Engineer: What is the target, and where is the site?

Analyst: It is a YbjN domain-containing protein from Aureispira, possibly just one domain of it. The site is mostly helical, with adjoining strand and loop residues.

Engineer: The target sequence is: MIIKKISRYFQRIGIDYITDPDRQALSFDVKTPEGEWQCLVLVGNKTKDCTTKMHSGVGLYSTHPMKVPSTLRNQMAIFLMCLNSDRVFGNFELDPDSGDLHFKTYIDFENRSFSEKTVERNLLINISIMEQHLQKITTMINCA

The starting binder, a nanobody, is: EVQLVESGGGLVQAGGSLRLSCVASGIDDDEFFDAWYRQPPGNERDWVATILGTARFAADSVKGRFTVSRDNAKNTLYLQMNSLEPEDTATYYCWDLENDIWGQGTLVTVSS

Co-folded model of the target and the binder:
């Protein structure tokens, strides 16, 4: 349901996306003057907590194109925590096992109806914050 | 009230270039989802290009030839069209997603 509304919205604004029906997910490439990366839209929230599930929400994930090497992950995690402390909305995530680095924004539709404007604002914030930090993170990885 | 006015259309020879402008007035917000569409004679409107913040998206048929950009200080959306082909002949419209408003259109004619 929500994924179909998002795909129709993407079609209206001309975002070329790839569907992953197994995960109820959409992905698309983001190109900016600062660089390029992939954004993932995933219905539901990934949770490590076995007692809690979110059913009516959407996660937007901008994925850094380079994995963080294992020798840098502790230092990167501290840096990302500093970045997270500066913002009210959204957060960076680092998978300590794979080195995958994401910036996540989340929309909870449980207490409100679907809104294209809410999706638009979340996309803008998500893309802008990853763009702002993309080159710094890349430089850290390359100099490690 | 937001209004959109396109300009810059005209007659151009194949291989030539044009730059279209769309000026927004009565601004309510930042206009983050701005797009260009075109309507070839006798056909439906087709999406051309979108700008979201600084991210740019373009239809496959115009990739590498058309570039969308925005000047926030002037509240103006641009479409730079290079290497024009007769198939690019259409009325070009700008669209503001937030207000769901279209401009009046500007005609581009590309001759052989």
């Amino acid at each position: 349901m929500i994924i179909k509304k998002i795909s129709r919205y993407f079609q209206r604004i001309g975002i070329d996306y790839i569907t992953d029906p197994d995960r109820q997910a959409l992905s698309f490439d983001v190109k900016t003057p600062e660089g390029e990366w992939q954004c993932l839209v995933l219905v539901g929230n990934k949770t490590k907590d076995c007692t809690t599930k979110m059913h009516s929400g959407v996660g937007l994930y901008s994925t850094h194109p380079m994995k963080v090497p294992s020798t840098l992950r502790n230092q990167m995690a501290i840096f990302l925590m500093c970045l997270n402390s500066d913002r009210v909305f959204g957060n960076f995530e680092l998978d300590p096992d794979s080195g995958d680095l994401h910036f996540k924004t989340y929309i909870d539709f449980e207490n409100r109806s679907f809104s294209e404007k809410t999706v638009e604002r979340n996309l803008l914030i998500n893309i802008s914050i990853m763009e702002q930090h993309l080159q710094k993170i890349t430089t850290m990885i390359n100099c490690a | 009230e937001v209004q959109l006015v396109e300009s810059g259309g005209g007659l151009v020879q194949a291989g030539g270039s044009l730059r279209l402008s769309c000026v927004a007035s009565g601004i309510d917000d930042d206009e983050f989802f701005d797009a260009w569409y075109r309507q070839p004679p006798g056909n439906e409107r087709d999406w051309v290009a979108t700008i979201l913040g600084t991210a740019r998206f373009a239809a496959d048929s115009v990739k590498g030839r058309f570039t969308v950009s925005r000047d926030n200080a002037k509240n103006t959306l641009y479409l730079q069209m290079n290497s024009l082909e007769p198939e690019d002949t259409a009325t070009y419209y700008c669209w503001d997603l937030e207000n769901d408003i279209w401009g009046q259109g500007t005609l581009v004619t590309v001759s052989s």

Analyst: Numbering runs sequentially along each chain, without an antibody scheme. All structures and outcomes here are computed, not measured. Each trial is compared with the parent, the best design so far.

Engineer: Does the first trial, T54S+L97S, improve binding?

Analyst: Yes, a predicted improvement, and both replacements carry forward. In CDR2, S54 keeps threonine's hydrogen bond to target E131. In CDR3, leucine lies against target Y9 and I13, whereas S97 only grazes I13 and E120. A small polar group may suit that acidic neighbor, but neither replacement is isolated.

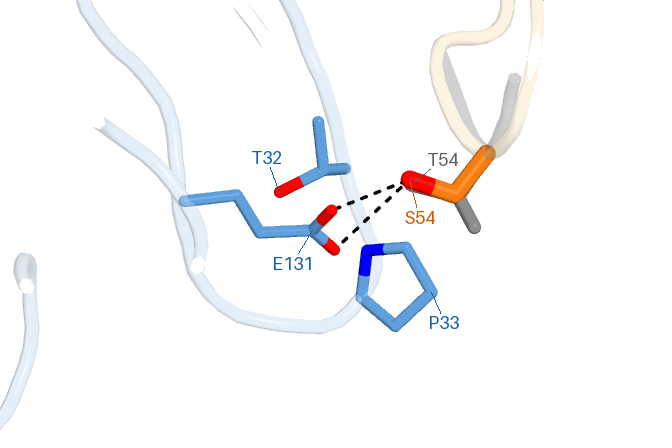
T54S beside target T32, P33 and E131, with the old side chain gray, the new one orange and the target's residues blue. These views use one predicted model apiece and draw its polar contacts as dashes; the text goes by what most predictions agree on, which may be fewer bonds.

Engineer: Does L52Q+W95F+E98Y gain affinity?

Analyst: No, predicted affinity falls sharply, and the complex has no reliable arrangement. In the parent, CDR2's L52 covers target L123, L124 and I127, while CDR3's W95 meets R12 and I13, and E98 meets K117. A polar amide on that hydrophobic patch, or a smaller ring at 95, could be responsible.

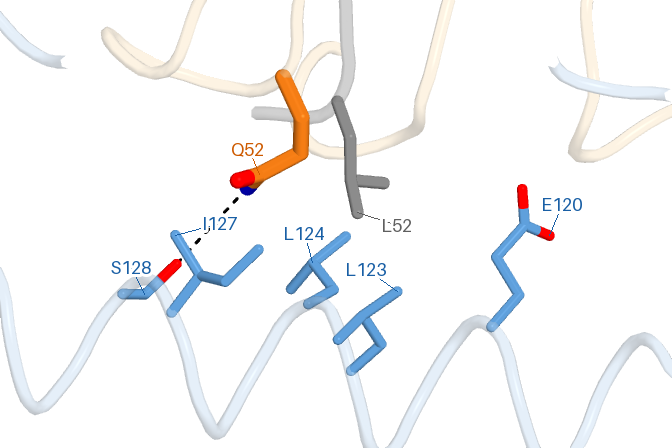
L52Q near target E120, L123, L124, I127 and S128.

Engineer: Is T50F+A55E+E98N likely to make the binder stickier?

Analyst: No, it is predicted to be far less sticky, with its placement uncertain. Phenylalanine lacks the hydroxyl that lets CDR2's T50 hydrogen-bond to target I13's backbone. A55E puts charge near target V30 and I127, and E98N alters the contact with K117. Any of these might contribute.

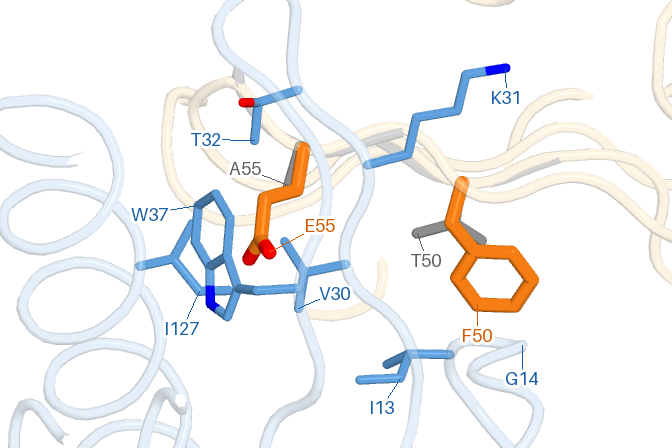
A55E and T50F, laid onto the parent's pose, near target I13, G14, V30, K31, T32, W37 and I127.

Engineer: Does F33I+G53L represent an improvement?

Analyst: Yes, a large predicted improvement, making it the parent. In CDR1, I33 retains phenylalanine's contacts with target I13 and E120, and trades Y9 for L124. In CDR2, glycine hardly reaches target L124, but L53 rests against it and S128. Together they plausibly bury that hydrophobic surface better. Binder T50 also gains contact with target G14, and binder K63 forms a salt bridge with D16.

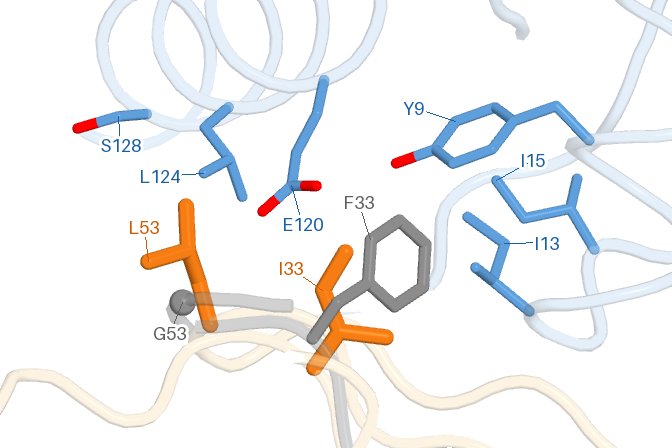
F33I and G53L near target Y9, I13, I15, E120, L124 and S128.

Engineer: Is R56S+F57L an affinity gain?

Analyst: No, computed affinity drops steeply, and no dependable pose emerges. Both sit in CDR2, where the parent's R56 hydrogen-bonds to target K31, backbone to backbone, and F57 lies against I15 and F28. Serine could keep a backbone bond, so losing the ring is the more obvious suspect.

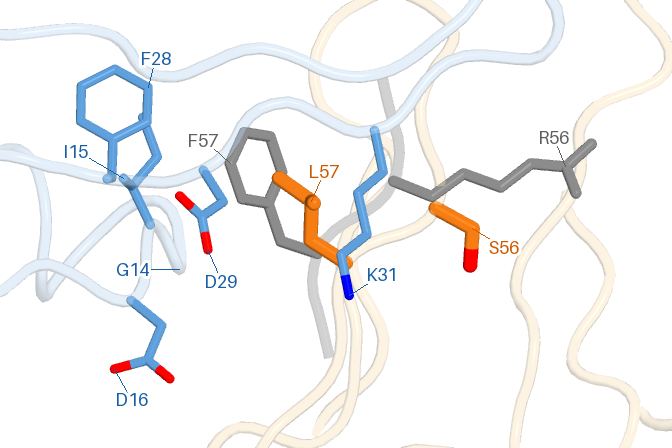
F57L and R56S, laid onto the parent's pose, near target G14, I15, D16, F28, D29 and K31.

Engineer: Would D29V+E98Y be stickier?

Analyst: No, it is predicted to be less sticky. CDR1 position 29 has no lasting target contact either way. Y98 removes a negative charge near target E120, but only brushes it and K117. Binder S97 gains a hydrogen bond to E120, while binder F32 loses target L124 and T50 loses G14. Those losses may outweigh the gain.

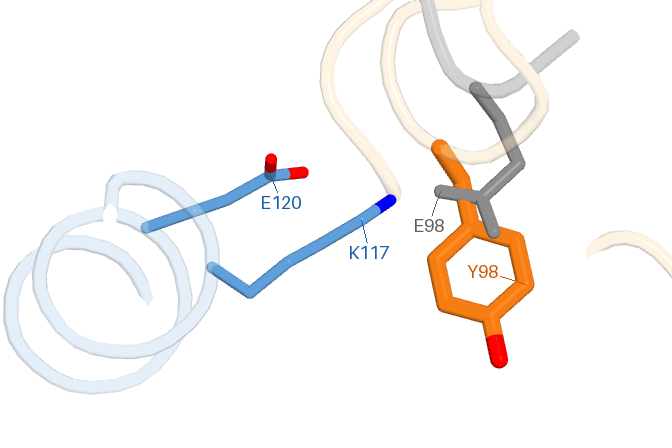
E98Y beside target K117 and E120.

Engineer: Does F57L alone improve binding?

Analyst: No, it is a large predicted regression, without a trustworthy pose. This replacement is therefore enough to unsettle this parent. Presumably the smaller leucine cannot fill the ring's place against target I15 and F28.

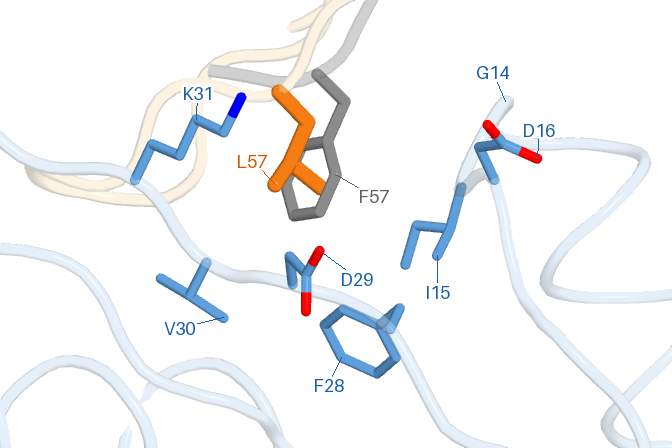
F57L near target G14, I15, D16, F28, D29, V30 and K31.

Engineer: Is D34L a gain-of-affinity replacement?

Analyst: Yes, predicted affinity improves, and it joins the parent. Neither side chain at this CDR1 position holds a consistent target contact, so contacts do not explain the result. An effect within the nanobody itself is possible.

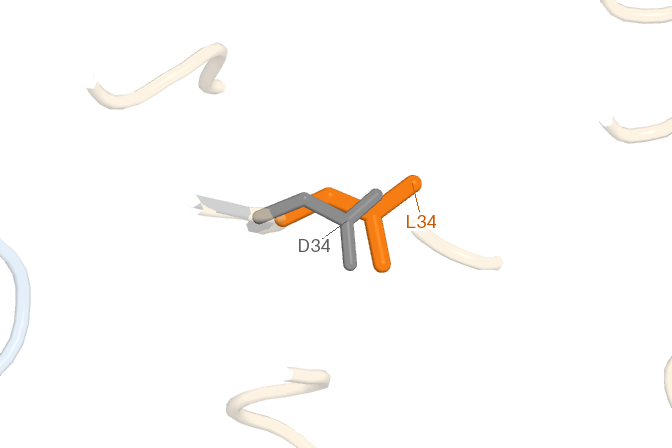
D34L, with no target residue close enough to be drawn.

Engineer: Is A55V+F57L+E98Y likely to be stickier?

Analyst: Yes, it is predicted to be stickier, and all three carry forward. V55 lightly touches target V30, K31 and T32, as alanine does, and adds I127. L57 keeps target I15 but gives up F28. Y98 lies against target K117 and E120, replacing a backbone hydrogen bond to the former and charge repulsion with the latter.

Elsewhere, binder W47 gains target I13, S54 gains P33, and S97 hydrogen-bonds to E120. Binder F32 loses target L124, L52 loses L123, and R56 loses its bond to K31. The interface seems to resettle. Since F57L and E98Y both appear in earlier regressions, their value probably depends on context, which now includes V55 and L34.

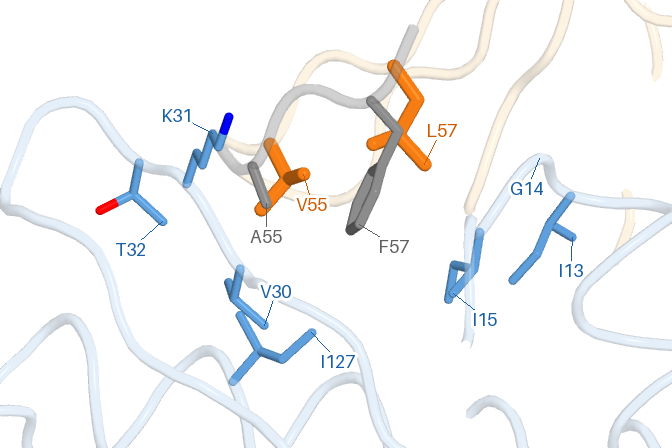
F57L and A55V near target I13, G14, I15, V30, K31, T32 and I127.

Engineer: Does I33R+Y98Q improve on that parent?

Analyst: No, predicted binding is far worse, and the docking becomes uncertain. Arginine puts a charge where binder I33 meets target I13, E120 and L124. Despite the nearby acid, the hydrophobic neighbors may make that costly. Glutamine also removes the ring lying against target K117 and E120.

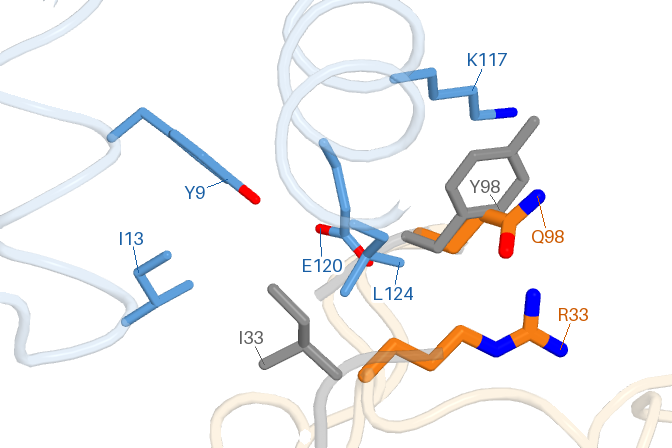
I33R and Y98Q, laid onto the parent's pose, near target Y9, I13, K117, E120 and L124.

Engineer: Does D29N+Y98W raise affinity?

Analyst: No, predicted affinity is about unchanged, so the parent stays. Binder position 29 still has no persistent contact. W98 keeps tyrosine's contacts with target K117 and E120 and extends to R121. Either ring seems able to lie along these long side chains, with no evident benefit from the extra reach.

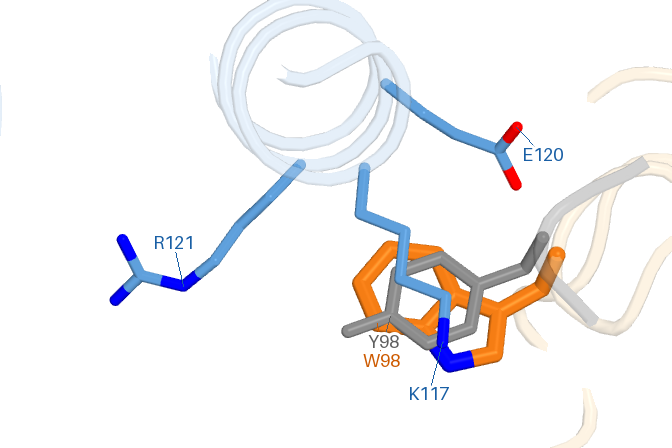
Y98W beside target K117, E120 and R121.

Engineer: Would I33K+Y98V make it stickier?

Analyst: No, it is expected to be much less sticky, with no convincing bound arrangement. Again a positive charge replaces isoleucine beside target I13 and L124, and the ring against K117 and E120 disappears. The same pairing in both setbacks leaves the cause unresolved.

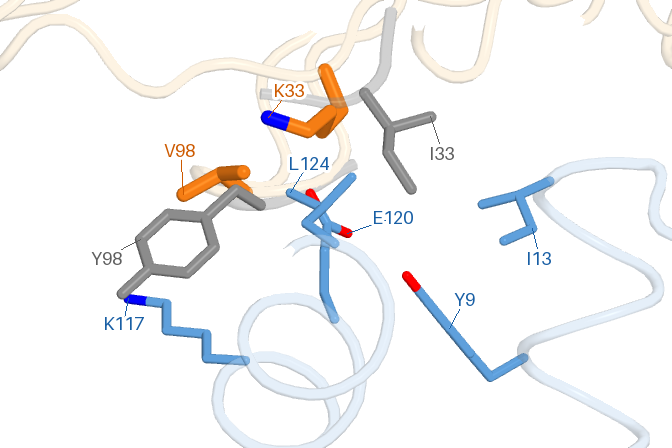
I33K and Y98V, laid onto the parent's pose, near target Y9, I13, K117, E120 and L124.

Engineer: Is T50V+L53P+D100F an improvement?

Analyst: No, a large predicted regression, with the pose in doubt. Valine cannot make T50's hydrogen bond to target I13's backbone. Proline may distort CDR2 where L53 covers target L124, I127 and S128. Phenylalanine cannot form the salt bridge between CDR3's D100 and target R12. Each is a plausible cost.

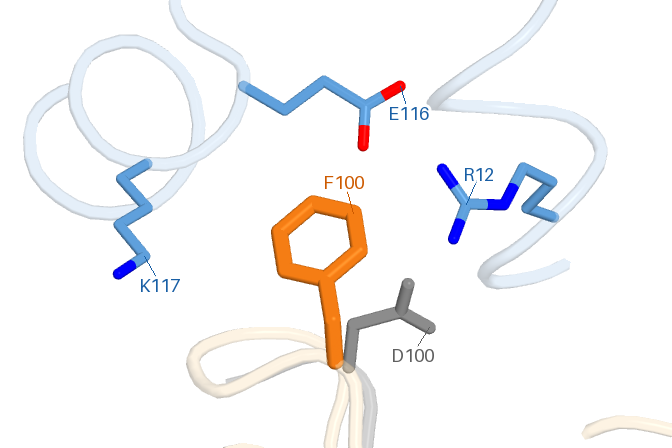
D100F, laid onto the parent's pose, near target R12, E116 and K117.

Engineer: Does E31V+I33L gain affinity?

Analyst: No, computed affinity is essentially unchanged, and the parent stays. In CDR1, V31 gives up glutamate's salt bridge to target R121. L33 keeps target I13 and E120 but loses L124, which binder F32 picks up, while binder T50 no longer nestles against I13. The salt bridge appears dispensable here, and F32 may compensate.

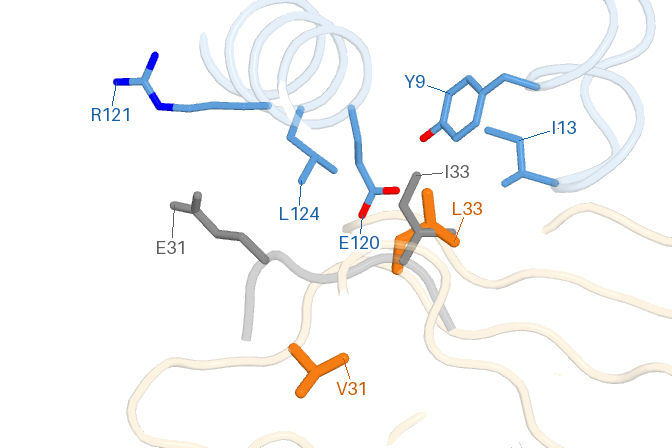
I33L and E31V near target Y9, I13, E120, R121 and L124.

Engineer: Is I33L+D100N likely to be stickier?

Analyst: No, the prediction is far less sticky, with no well-defined pose. Leucine alters the contact with target I13, E120 and L124, but is tolerated alongside E31V. Suspicion thus falls on D100N, which keeps roughly the same shape but loses the charge that pairs with target R12. That remains an inference.

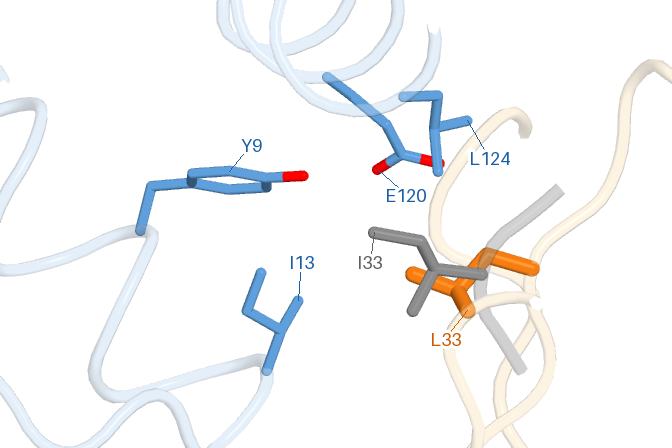
I33L, laid onto the parent's pose, near target Y9, I13, E120 and L124.

Engineer: Does W95Y+S97L improve binding?

Analyst: No, predicted binding is much worse, and the placement is unreliable. Tyrosine offers less surface than W95 to target R12 and I13, and leucine cannot make S97's hydrogen bond to E120. The starting design accommodates L97, and both trials that shrink W95 fare badly, so tryptophan may matter, though it is never changed alone.

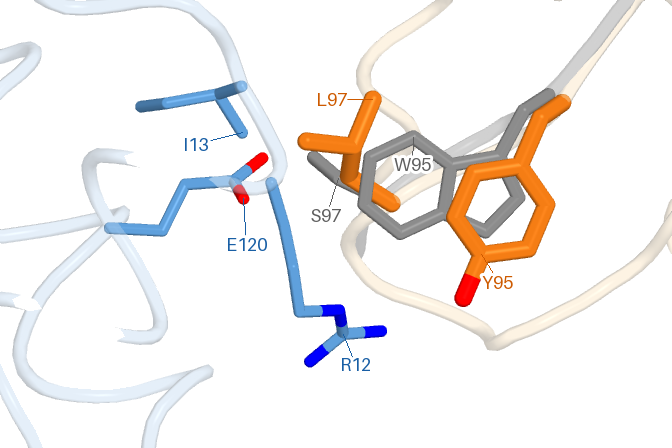
S97L and W95Y, laid onto the parent's pose, near target R12, I13 and E120.

Engineer: Which design is best overall?

Analyst: The one carrying F33I+D34L+G53L+T54S+A55V+F57L+L97S+E98Y. It is predicted to bind far better than the start, with a confidently modelled interface.

Its sequence is: EVQLVESGGGLVQAGGSLRLSCVASGIDDDEFILAWYRQPPGNERDWVATILLSVRLAADSVKGRFTVSRDNAKNTLYLQMNSLEPEDTATYYCWDSYNDIWGQGTLVTVSS

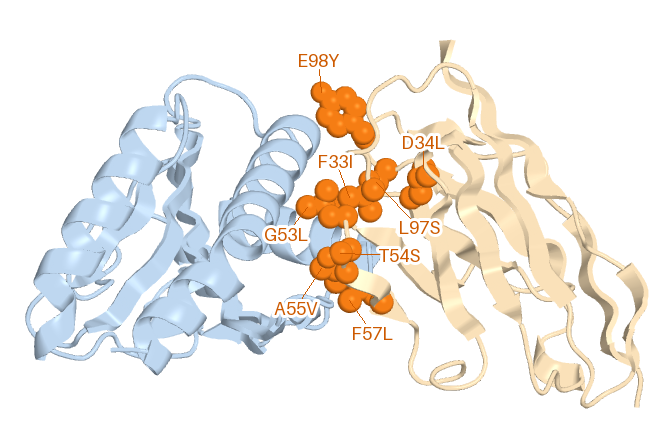
The whole final complex, with the target pale blue, the binder pale orange and side chains that differ from the start as orange spheres.

Engineer: What does this target want from a binder?

Analyst: The predictions favor hydrophobic cover for target I13, L124 and I127, supplied by aliphatic side chains at binder 33, 52 and 53 and tryptophans at 47 and 95. Around that, they favor binder Y37 and T50 hydrogen-bonding to the backbones of target R12 and I13, small hydroxyls at 54 and 97 for E131 and E120, and an acid at 100 for R12. Tyrosine or tryptophan suits binder 98, against target K117 and E120. Binder 57 needs a hydrophobe for target I15, with leucine favored only in the later context. Leucine is also preferred at binder 34, without a direct contact.

The predictions discourage positive charge at binder 33, a polar residue at 52, proline at 53, a smaller ring at 95, and losing the hydroxyl at 50 or the charge at 100. These warnings all come from combined replacements, so each is tentative.